The surface this binder covers has two neighbouring parts: an open strand edge near the start of the target chain, and a helix bearing arginine, asparagine and valine, with a glutamate at its end. Another short stretch of sheet lies alongside. The target is an Xcc1710-like domain-containing protein from Xanthomonadales, and the binder is a 64-residue miniprotein with a helix and three strands.

Target sequence: MQLMWQPDESPRAITGVDGQRVRMGATWQTRSFWVDARRTQPWTPARLEDIDESALSELLDAGPEVILLGTGPRARLLAPALQAGILRRGCGIECMDNAAAARTYNVLLGEGRAVLAAFLIDAD

Starting binder: MREEAFRLAEEAFRRVMKEDGDRVVSYNIYIVIRGRNVSINIFLGLFDMPGEFLQFRFRARLKQ

Folding the sequences together gives this model.
């Protein structure tokens, strides 16, 4: 037998997404946050337009190899200048809707990759 | 090597759908190949658990 089920769950795995919320563990998050293998942190931007270099520097300081940016219920593009700044610091970035970011984050986390997911949630 | 990974993913999907197939409204399958190691992640959206998903992870080694 070659196909083995891996039953382990990370305590910071994402378990659900709906239009306004992202579920981590058993708790629905209703404000923007970011997560990696080590921690979960509140994140200040509520909307894509609120992201500035300071908000991105916070993510980069956590030392990820790649950032998955969940832009909410639909995929949207980060401003090119901001994206270039992330790339200049040697970090990959992928923008996608929150559901796709959640699944991709869980996959890469399970592979032991240095992944960080940041989810935009507009509470209002 | 890629063809074997897809066959393993099909087997994994079949196992998952055997248990929950009646309730499934969406699914996503991710196949990661690293050398001879394959991981298969299957995400199921169920109609009675709106917004939540079930995740199943499988690992295997490919033949050469």
């Amino acid at each position: 037998m070659q196909l083995m089920w891996q039953p382990d769950e990370s305590p910071r795995a994402i378990t659900g997404v709906d239009g306004q919320r992202v579920r981590m563990g058993a708790t629905w998050q209703t404000r923007s946050f970011w997560v990696d293998a080590r921690r979960t942190q509140p994140w200040t931007p509520a909307r894509l337009e609120d992201i500035d270099e300071s908000a991105l520097s916070e993510l980069l300081d956590a030392g990820p190899e790649v950032i998955l940016l969940g832009t909410g219920p639909r995929a949207r593009l980060l401003a090119p200048a901001l994206q270039a700044g992330i790339l200049r610091r040697g970090c990959g970035i992928e923008c996608m809707d929150n559901a796709a970011a959640a699944r991709t984050y869980n996959v890469l986390l399970g592979e032991g990759r240095a992944v960080l997911a940041a989810f935009l949630i507009d509470a209002d | 090597m890629r063809e074997e990974a897809f066959r393993l993913a099909e087997e994994a999907f079949r196992r998952v759908m055997k248990e929950d197939g009646d309730r499934v409204v969406s699914y996503n399958i991710y196949i990661v190949i690293r050398g001879r190691n394959v991981s298969i992640n299957i995400f199921l959206g169920l109609f009675d658990m709106p917004g939540e998903f079930l995740q199943f992870r499988f690992r295997a080694r490919l033949k050469q």

Every structure and binding effect here is a computed estimate that only experiments could confirm. Each round makes one or more replacements in the working design, the best so far, and is judged against it.

Are Y30F, R57I and A60I together a gain, a loss or a wash? A large predicted loss. The binder's Tyr30 hydrogen-bonds to the target's Arg103 and leans on Val107, and phenylalanine lacks its hydroxyl. Binder Arg57 bonds to the backbone of target Gln6 and Asn106, while Ala60 touches target Leu3. The variant cannot be placed reliably on the target, so no single replacement can be blamed.

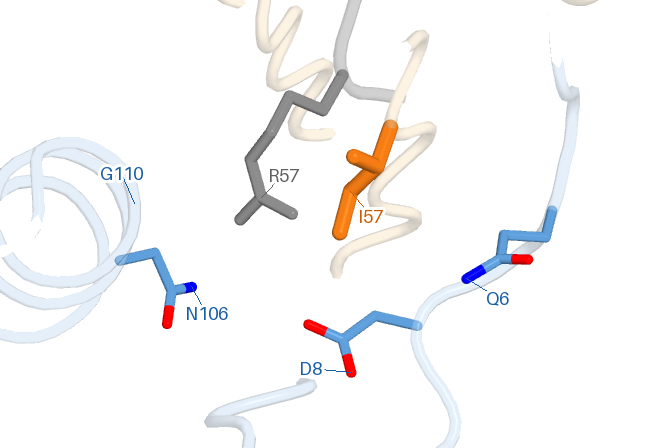
R57I near the target's Gln6, Asn106 and Gly110, with the old side chain gray, the new one orange and target residues blue. Dashes in these pictures mark polar contacts in a single prediction; the text follows the consensus of the predictions, so the two can differ.

What impact do F43I, Q55L and F56L have on binding strength? Predicted strength falls sharply, and no dependable complex emerges. The binder's Phe43 lies across Arg103, Asn106 and Val107 of the target helix, Gln55 hydrogen-bonds to that same Asn106, and Phe56 only grazes target Trp5. Giving up both a broad ring and a polar partner at the helix may be the cause.

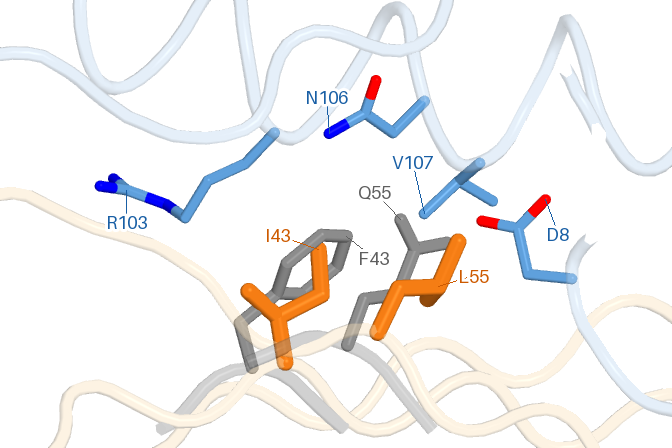
F43I and Q55L beside the target's Arg103, Asn106 and Val107.

How is binding affected by Q55L with F58N? Very negatively, in the model. Leu55 cannot hydrogen-bond to the target's Asn106, and the small, polar Asn58 abandons the contacts Phe58 makes with target Leu3, Met4 and Trp5. The binder shifts, losing the backbone bonds from its Arg57 and Arg59 to target Gln6 and Met4. These side chains may help hold the two strands together.

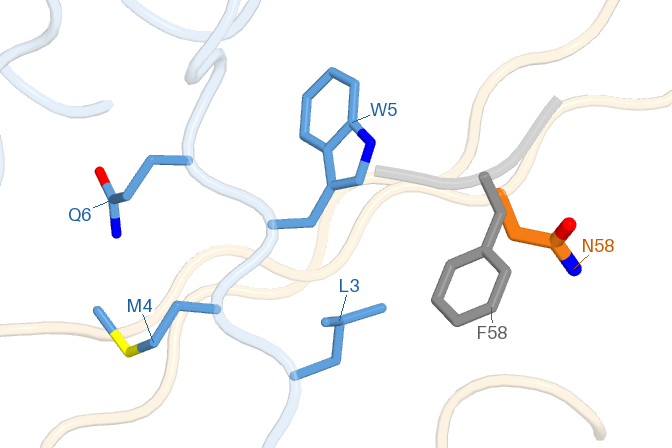
F58N beside the target's Leu3, Met4, Trp5 and Gln6.

Does R34Q with F43E improve affinity? No, predicted affinity drops steeply, leaving no trustworthy binding position. The binder's Arg34 forms a salt bridge with target Glu111, which neutral glutamine cannot reproduce. Glu43 puts a charge where a ring covers target Val107 and its neighbours. Either could be costly.

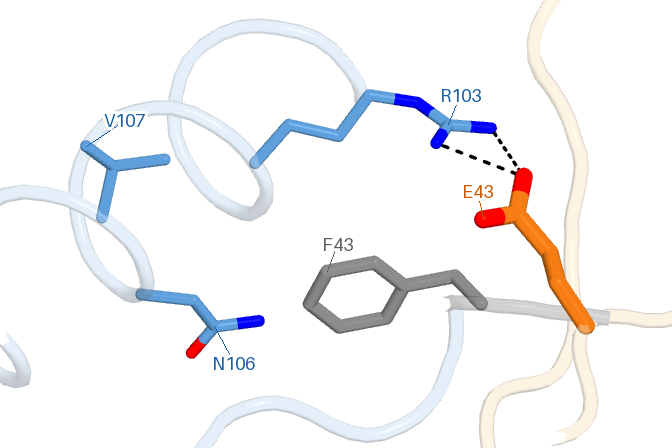
F43E beside the target's Arg103, Asn106 and Val107.

How would R57H, F58L and R59H change engagement with the target? They are predicted to weaken it. The backbone at binder position 57 now pairs with target Met4 instead of Gln6, and Leu58 moves from the target's Leu3, Met4 and Trp5 to Met1, Gln2 and Leu3. His59 keeps none of the arginine's contacts, including its salt bridge to target Glu111. The third strand appears to have slipped along its partner.

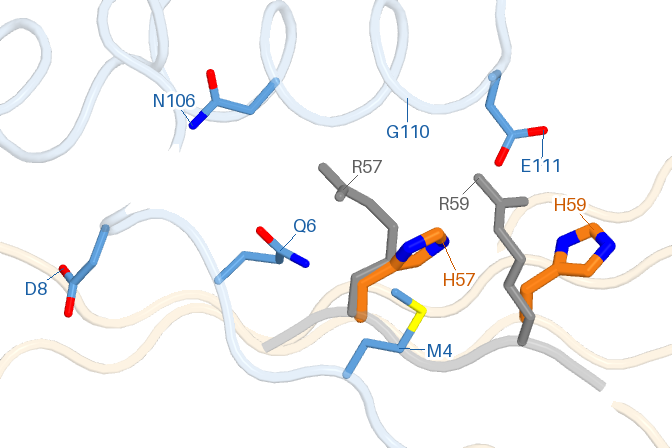
R57H and R59H among the target's Met4, Gln6, Asn106, Gly110 and Glu111.

Where do N28E, V32S and A60S leave us, ahead, behind or level? About level, by prediction. Binder Glu28 still touches target Arg103, without the asparagine's hydrogen bond. Ser32 hydrogen-bonds to target Glu111, while the binder's Ser39 and Arg59 lose their bonds to it, and Ser60 touches target Met1 instead of Leu3. These exchanges may offset one another, and the starting design stays.

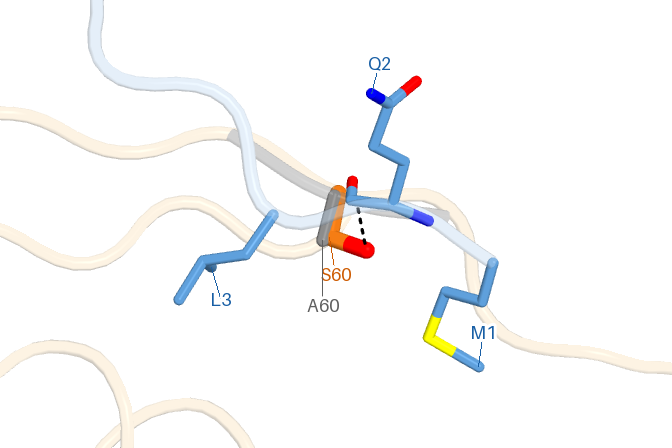
A60S near the target's Met1, Gln2 and Leu3.

What do F13L and N28H do to binding strength? Predicted strength increases, and this becomes the working design. Position 13, in the binder's helix, has no steady target contact with either side chain. His28 rests against target Arg103, without the hydrogen bond Asn28 makes. A ring can sit well against arginine's flat end, but the gain could equally come from Leu13 acting within the binder.

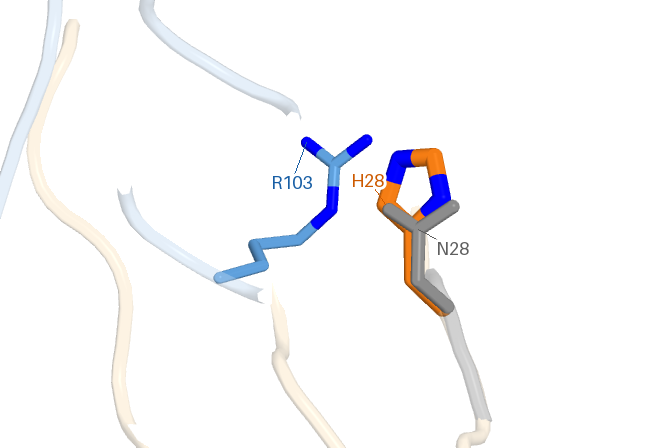
N28H beside the target's Arg103.

How does binding respond to D20Y? Positively, the model says, and Tyr20 is carried forward. Neither aspartate nor tyrosine at this position in the binder's helix holds a contact with the target, so contacts do not explain the gain. Aspartate is generally a poor helix former, and replacing it might steady the fold.

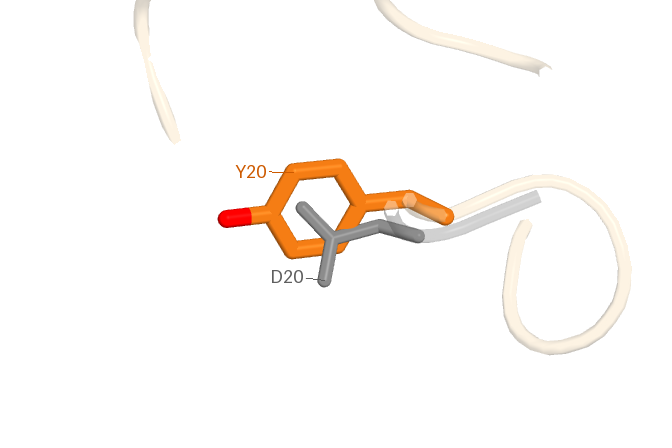
D20Y, with no target residue close enough to be drawn.

Is the combination of L8W, F58M and A60V a gain in affinity? No, computed affinity is about unchanged, and it is set aside. Binder positions 8 and 60 both lose touch with target Leu3, with Val60 merely brushing Gln2. Met58 keeps the contact with Leu3 but gives up target Trp5. A flexible hydrophobic side chain can apparently stand in for the ring, at least in this company.

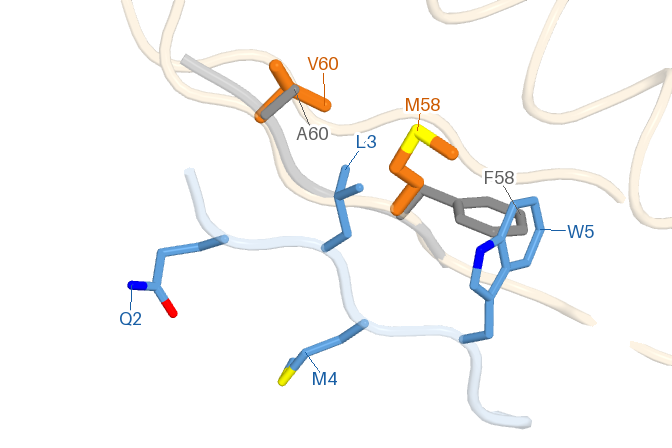
F58M and A60V along the target's Gln2, Leu3, Met4 and Trp5.

Would E52Q alter how the binder engages the target? Predicted engagement stays much the same. Glu52, in a binder loop, forms a salt bridge with target Arg23. Glutamine has the same reach, stays against Arg23 and makes a hydrogen bond instead. The charge therefore seems dispensable, though Glu52 remains in the working design.

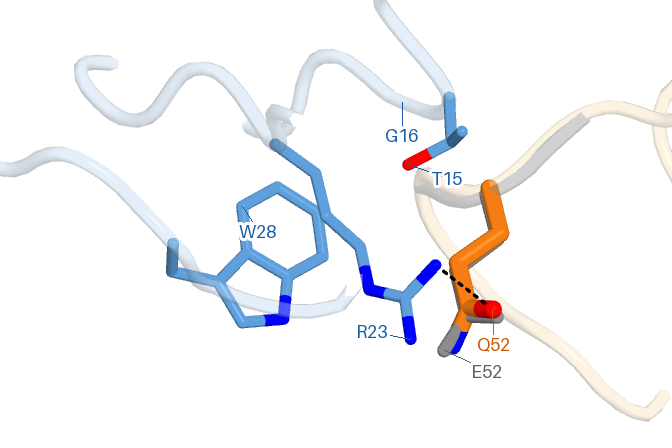
E52Q near the target's Arg23, with Thr15, Gly16 and Trp28 also drawn.

What about F43R: gain, loss or wash? A heavy predicted loss, with no credible placement of the binder. This time position 43 changes alone. Arginine removes the ring covering the target's Arg103, Asn106 and Val107, and would bring a positive charge close to Arg103. Since the variants carrying isoleucine or glutamate here also fare badly, the likeliest common cause is the missing flat, hydrophobic face.

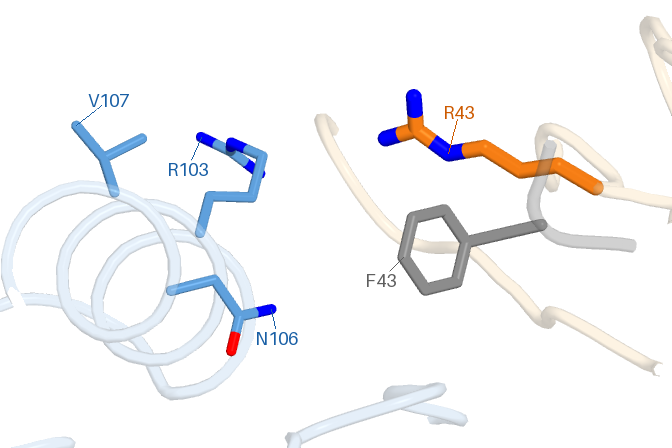
F43R beside the target's Arg103, Asn106 and Val107.

What is the impact of S39T on binding strength? Predicted strength is essentially unaffected, and Ser39 stays. On the binder's second strand, both serine and threonine offer a hydroxyl that hydrogen-bonds to target Glu111. The extra methyl seems to fit, although binder Arg57 loses its contact with target Gly110.

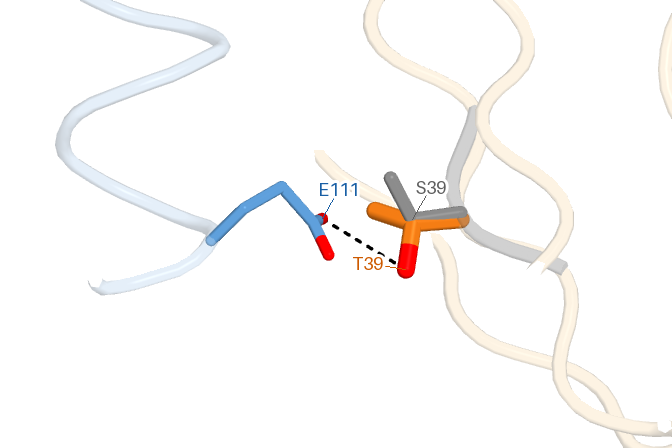
S39T beside the target's Glu111.

How is binding affected by E52P and R57H? Negatively, according to the prediction. Binder Pro52 touches target Arg23 and Trp28 but offers neither a salt bridge nor glutamine's hydrogen bond. His57 keeps the backbone bond to target Gln6 while losing Gly110, and binder Arg59 loses its salt bridge to Glu111. Proline may also constrain the loop, but the two replacements cannot be separated.

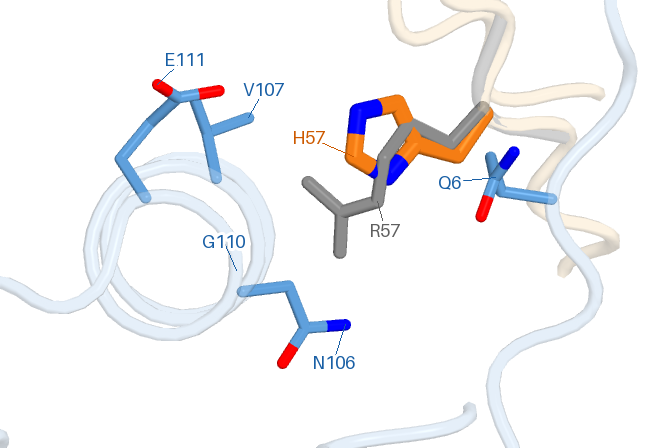
R57H near the target's Gln6, Asn106, Gly110 and Glu111.

Do R15W and R59N raise affinity? No, modelled affinity hardly moves, and neither is kept. In the binder's helix, Trp15 touches target Trp5 where arginine touches Leu3. Asn59 gives up the bonds to target Gly110 and Glu111, but preserves the backbone bond to Met4 and hydrogen-bonds to Gln6. This suggests that the salt bridge from position 59 is expendable while the strands stay paired.

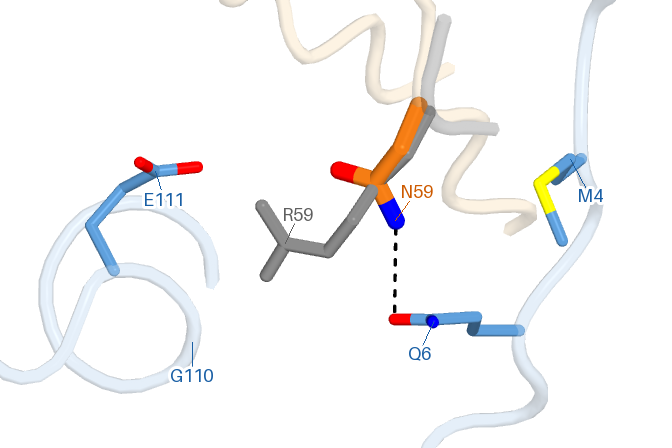
R59N among the target's Met4, Gln6, Gly110 and Glu111.

How would D22S, S26D and G45N change engagement? They are predicted to strengthen it, and all three enter the working design. They lie in the binder's helix, first strand and second strand respectively, and none makes steady contact with the target before or after. The interface offers no explanation, and an effect on the binder's own shape is only a guess.

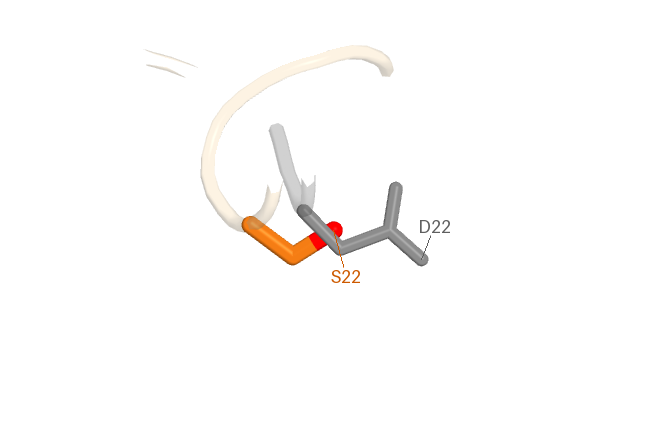
D22S, with no target residue near enough to appear.

Do F6E, D26S and S39T add up to a gain, a loss or a wash? A predicted wash, so the working design stands. Binder positions 6 and 26 stay clear of the target, and Thr39 again keeps the hydrogen bond to target Glu111. Restoring Ser26 at no evident cost hints that Asp26 is not essential to the previous gain, though the other replacements could mask an effect.

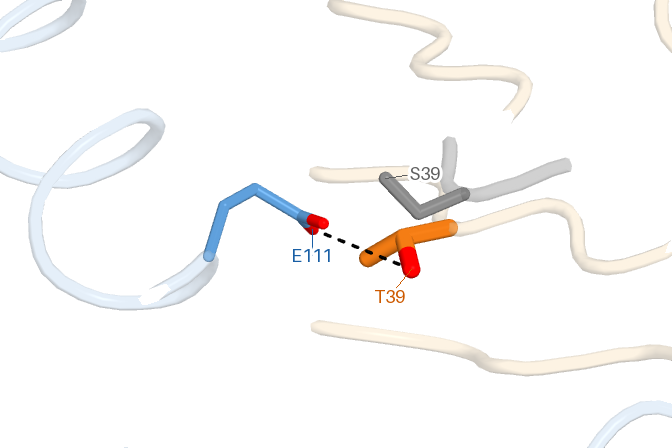
S39T next to the target's Glu111.

What happens to binding strength with E52D and F58L? It is predicted to decrease greatly. The shorter binder Asp52 keeps the salt bridge to target Arg23 but no longer lies against it. Leu58 reaches target Met1 and Gln2 as well as Leu3, and binder Gln55 gains a backbone bond to Gln6. As in the earlier round with Leu58, the strand seems to have slid, though Asp52 may share the blame.

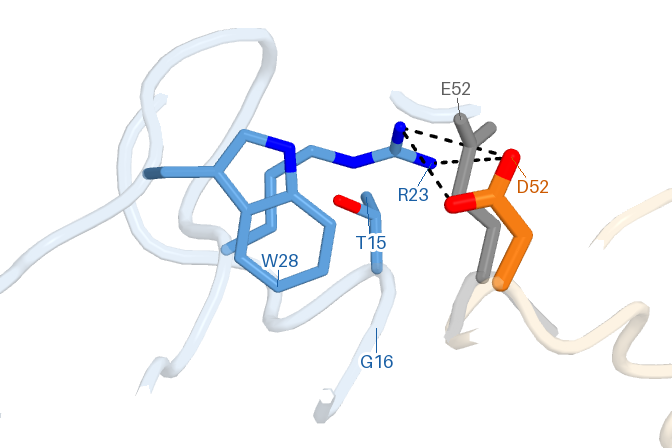
E52D near the target's Arg23, with Thr15, Gly16 and Trp28 around it.

How does L54N affect binding? Negatively, in the computed result, so Leu54 stays. Neither side chain at this position in the binder's third strand steadily touches the target. Binder Phe53 even gains contacts with target Val17 and Arg103, and Phe58 with Met4, so the contacts do not account for the decline. Leucine may support the binder's own fold in a way that polar asparagine cannot.

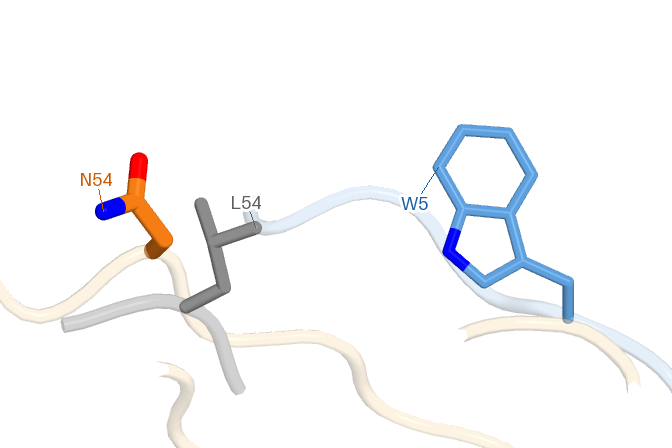
L54N with the target's Trp5 nearby.

The best design overall carries F13L, D20Y, D22S, S26D, N28H and G45N. It is predicted to bind far better than the start, and its interface is modelled with confidence. Of the changed positions, only 28 touches the target, and in this final model its histidine does hydrogen-bond to Arg103.

Final binder: MREEAFRLAEEALRRVMKEYGSRVVDYHIYIVIRGRNVSINIFLNLFDMPGEFLQFRFRARLKQ

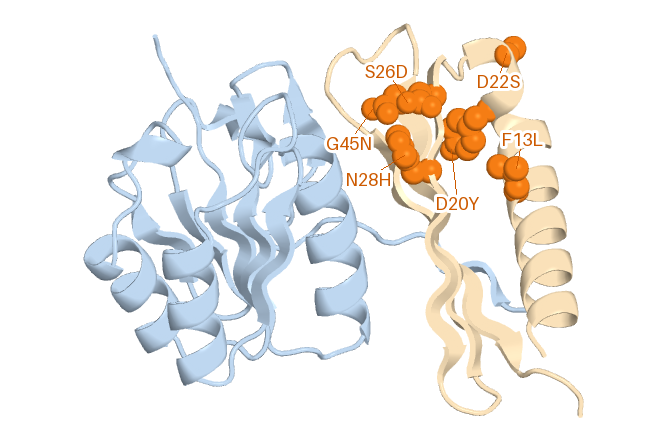
The whole final complex, with the target pale blue, the binder pale orange and the side chains that differ from the start as orange spheres.

So what does this target want from a binder? The predictions most clearly favor phenylalanine at binder position 43, covering the target's Arg103, Asn106 and Val107. Around it they favor keeping Tyr30 and His28 against Arg103, Gln55 bonded to Asn106, and Arg34 with a hydroxyl at 39 facing Glu111, although most of these are tested only in combination. The binder's Gly51 and Phe53 bond to the backbone of target Val17 and Thr15 and are never varied. Position 52 accepts glutamate or glutamine against target Arg23, and position 58 appears to suit phenylalanine or methionine against target Leu3.

The predictions argue against a charge at 43, asparagine in place of Leu54, and combinations that replace Arg57 or displace the third strand. They also favor exploring positions away from the interface, since every improving round includes at least one.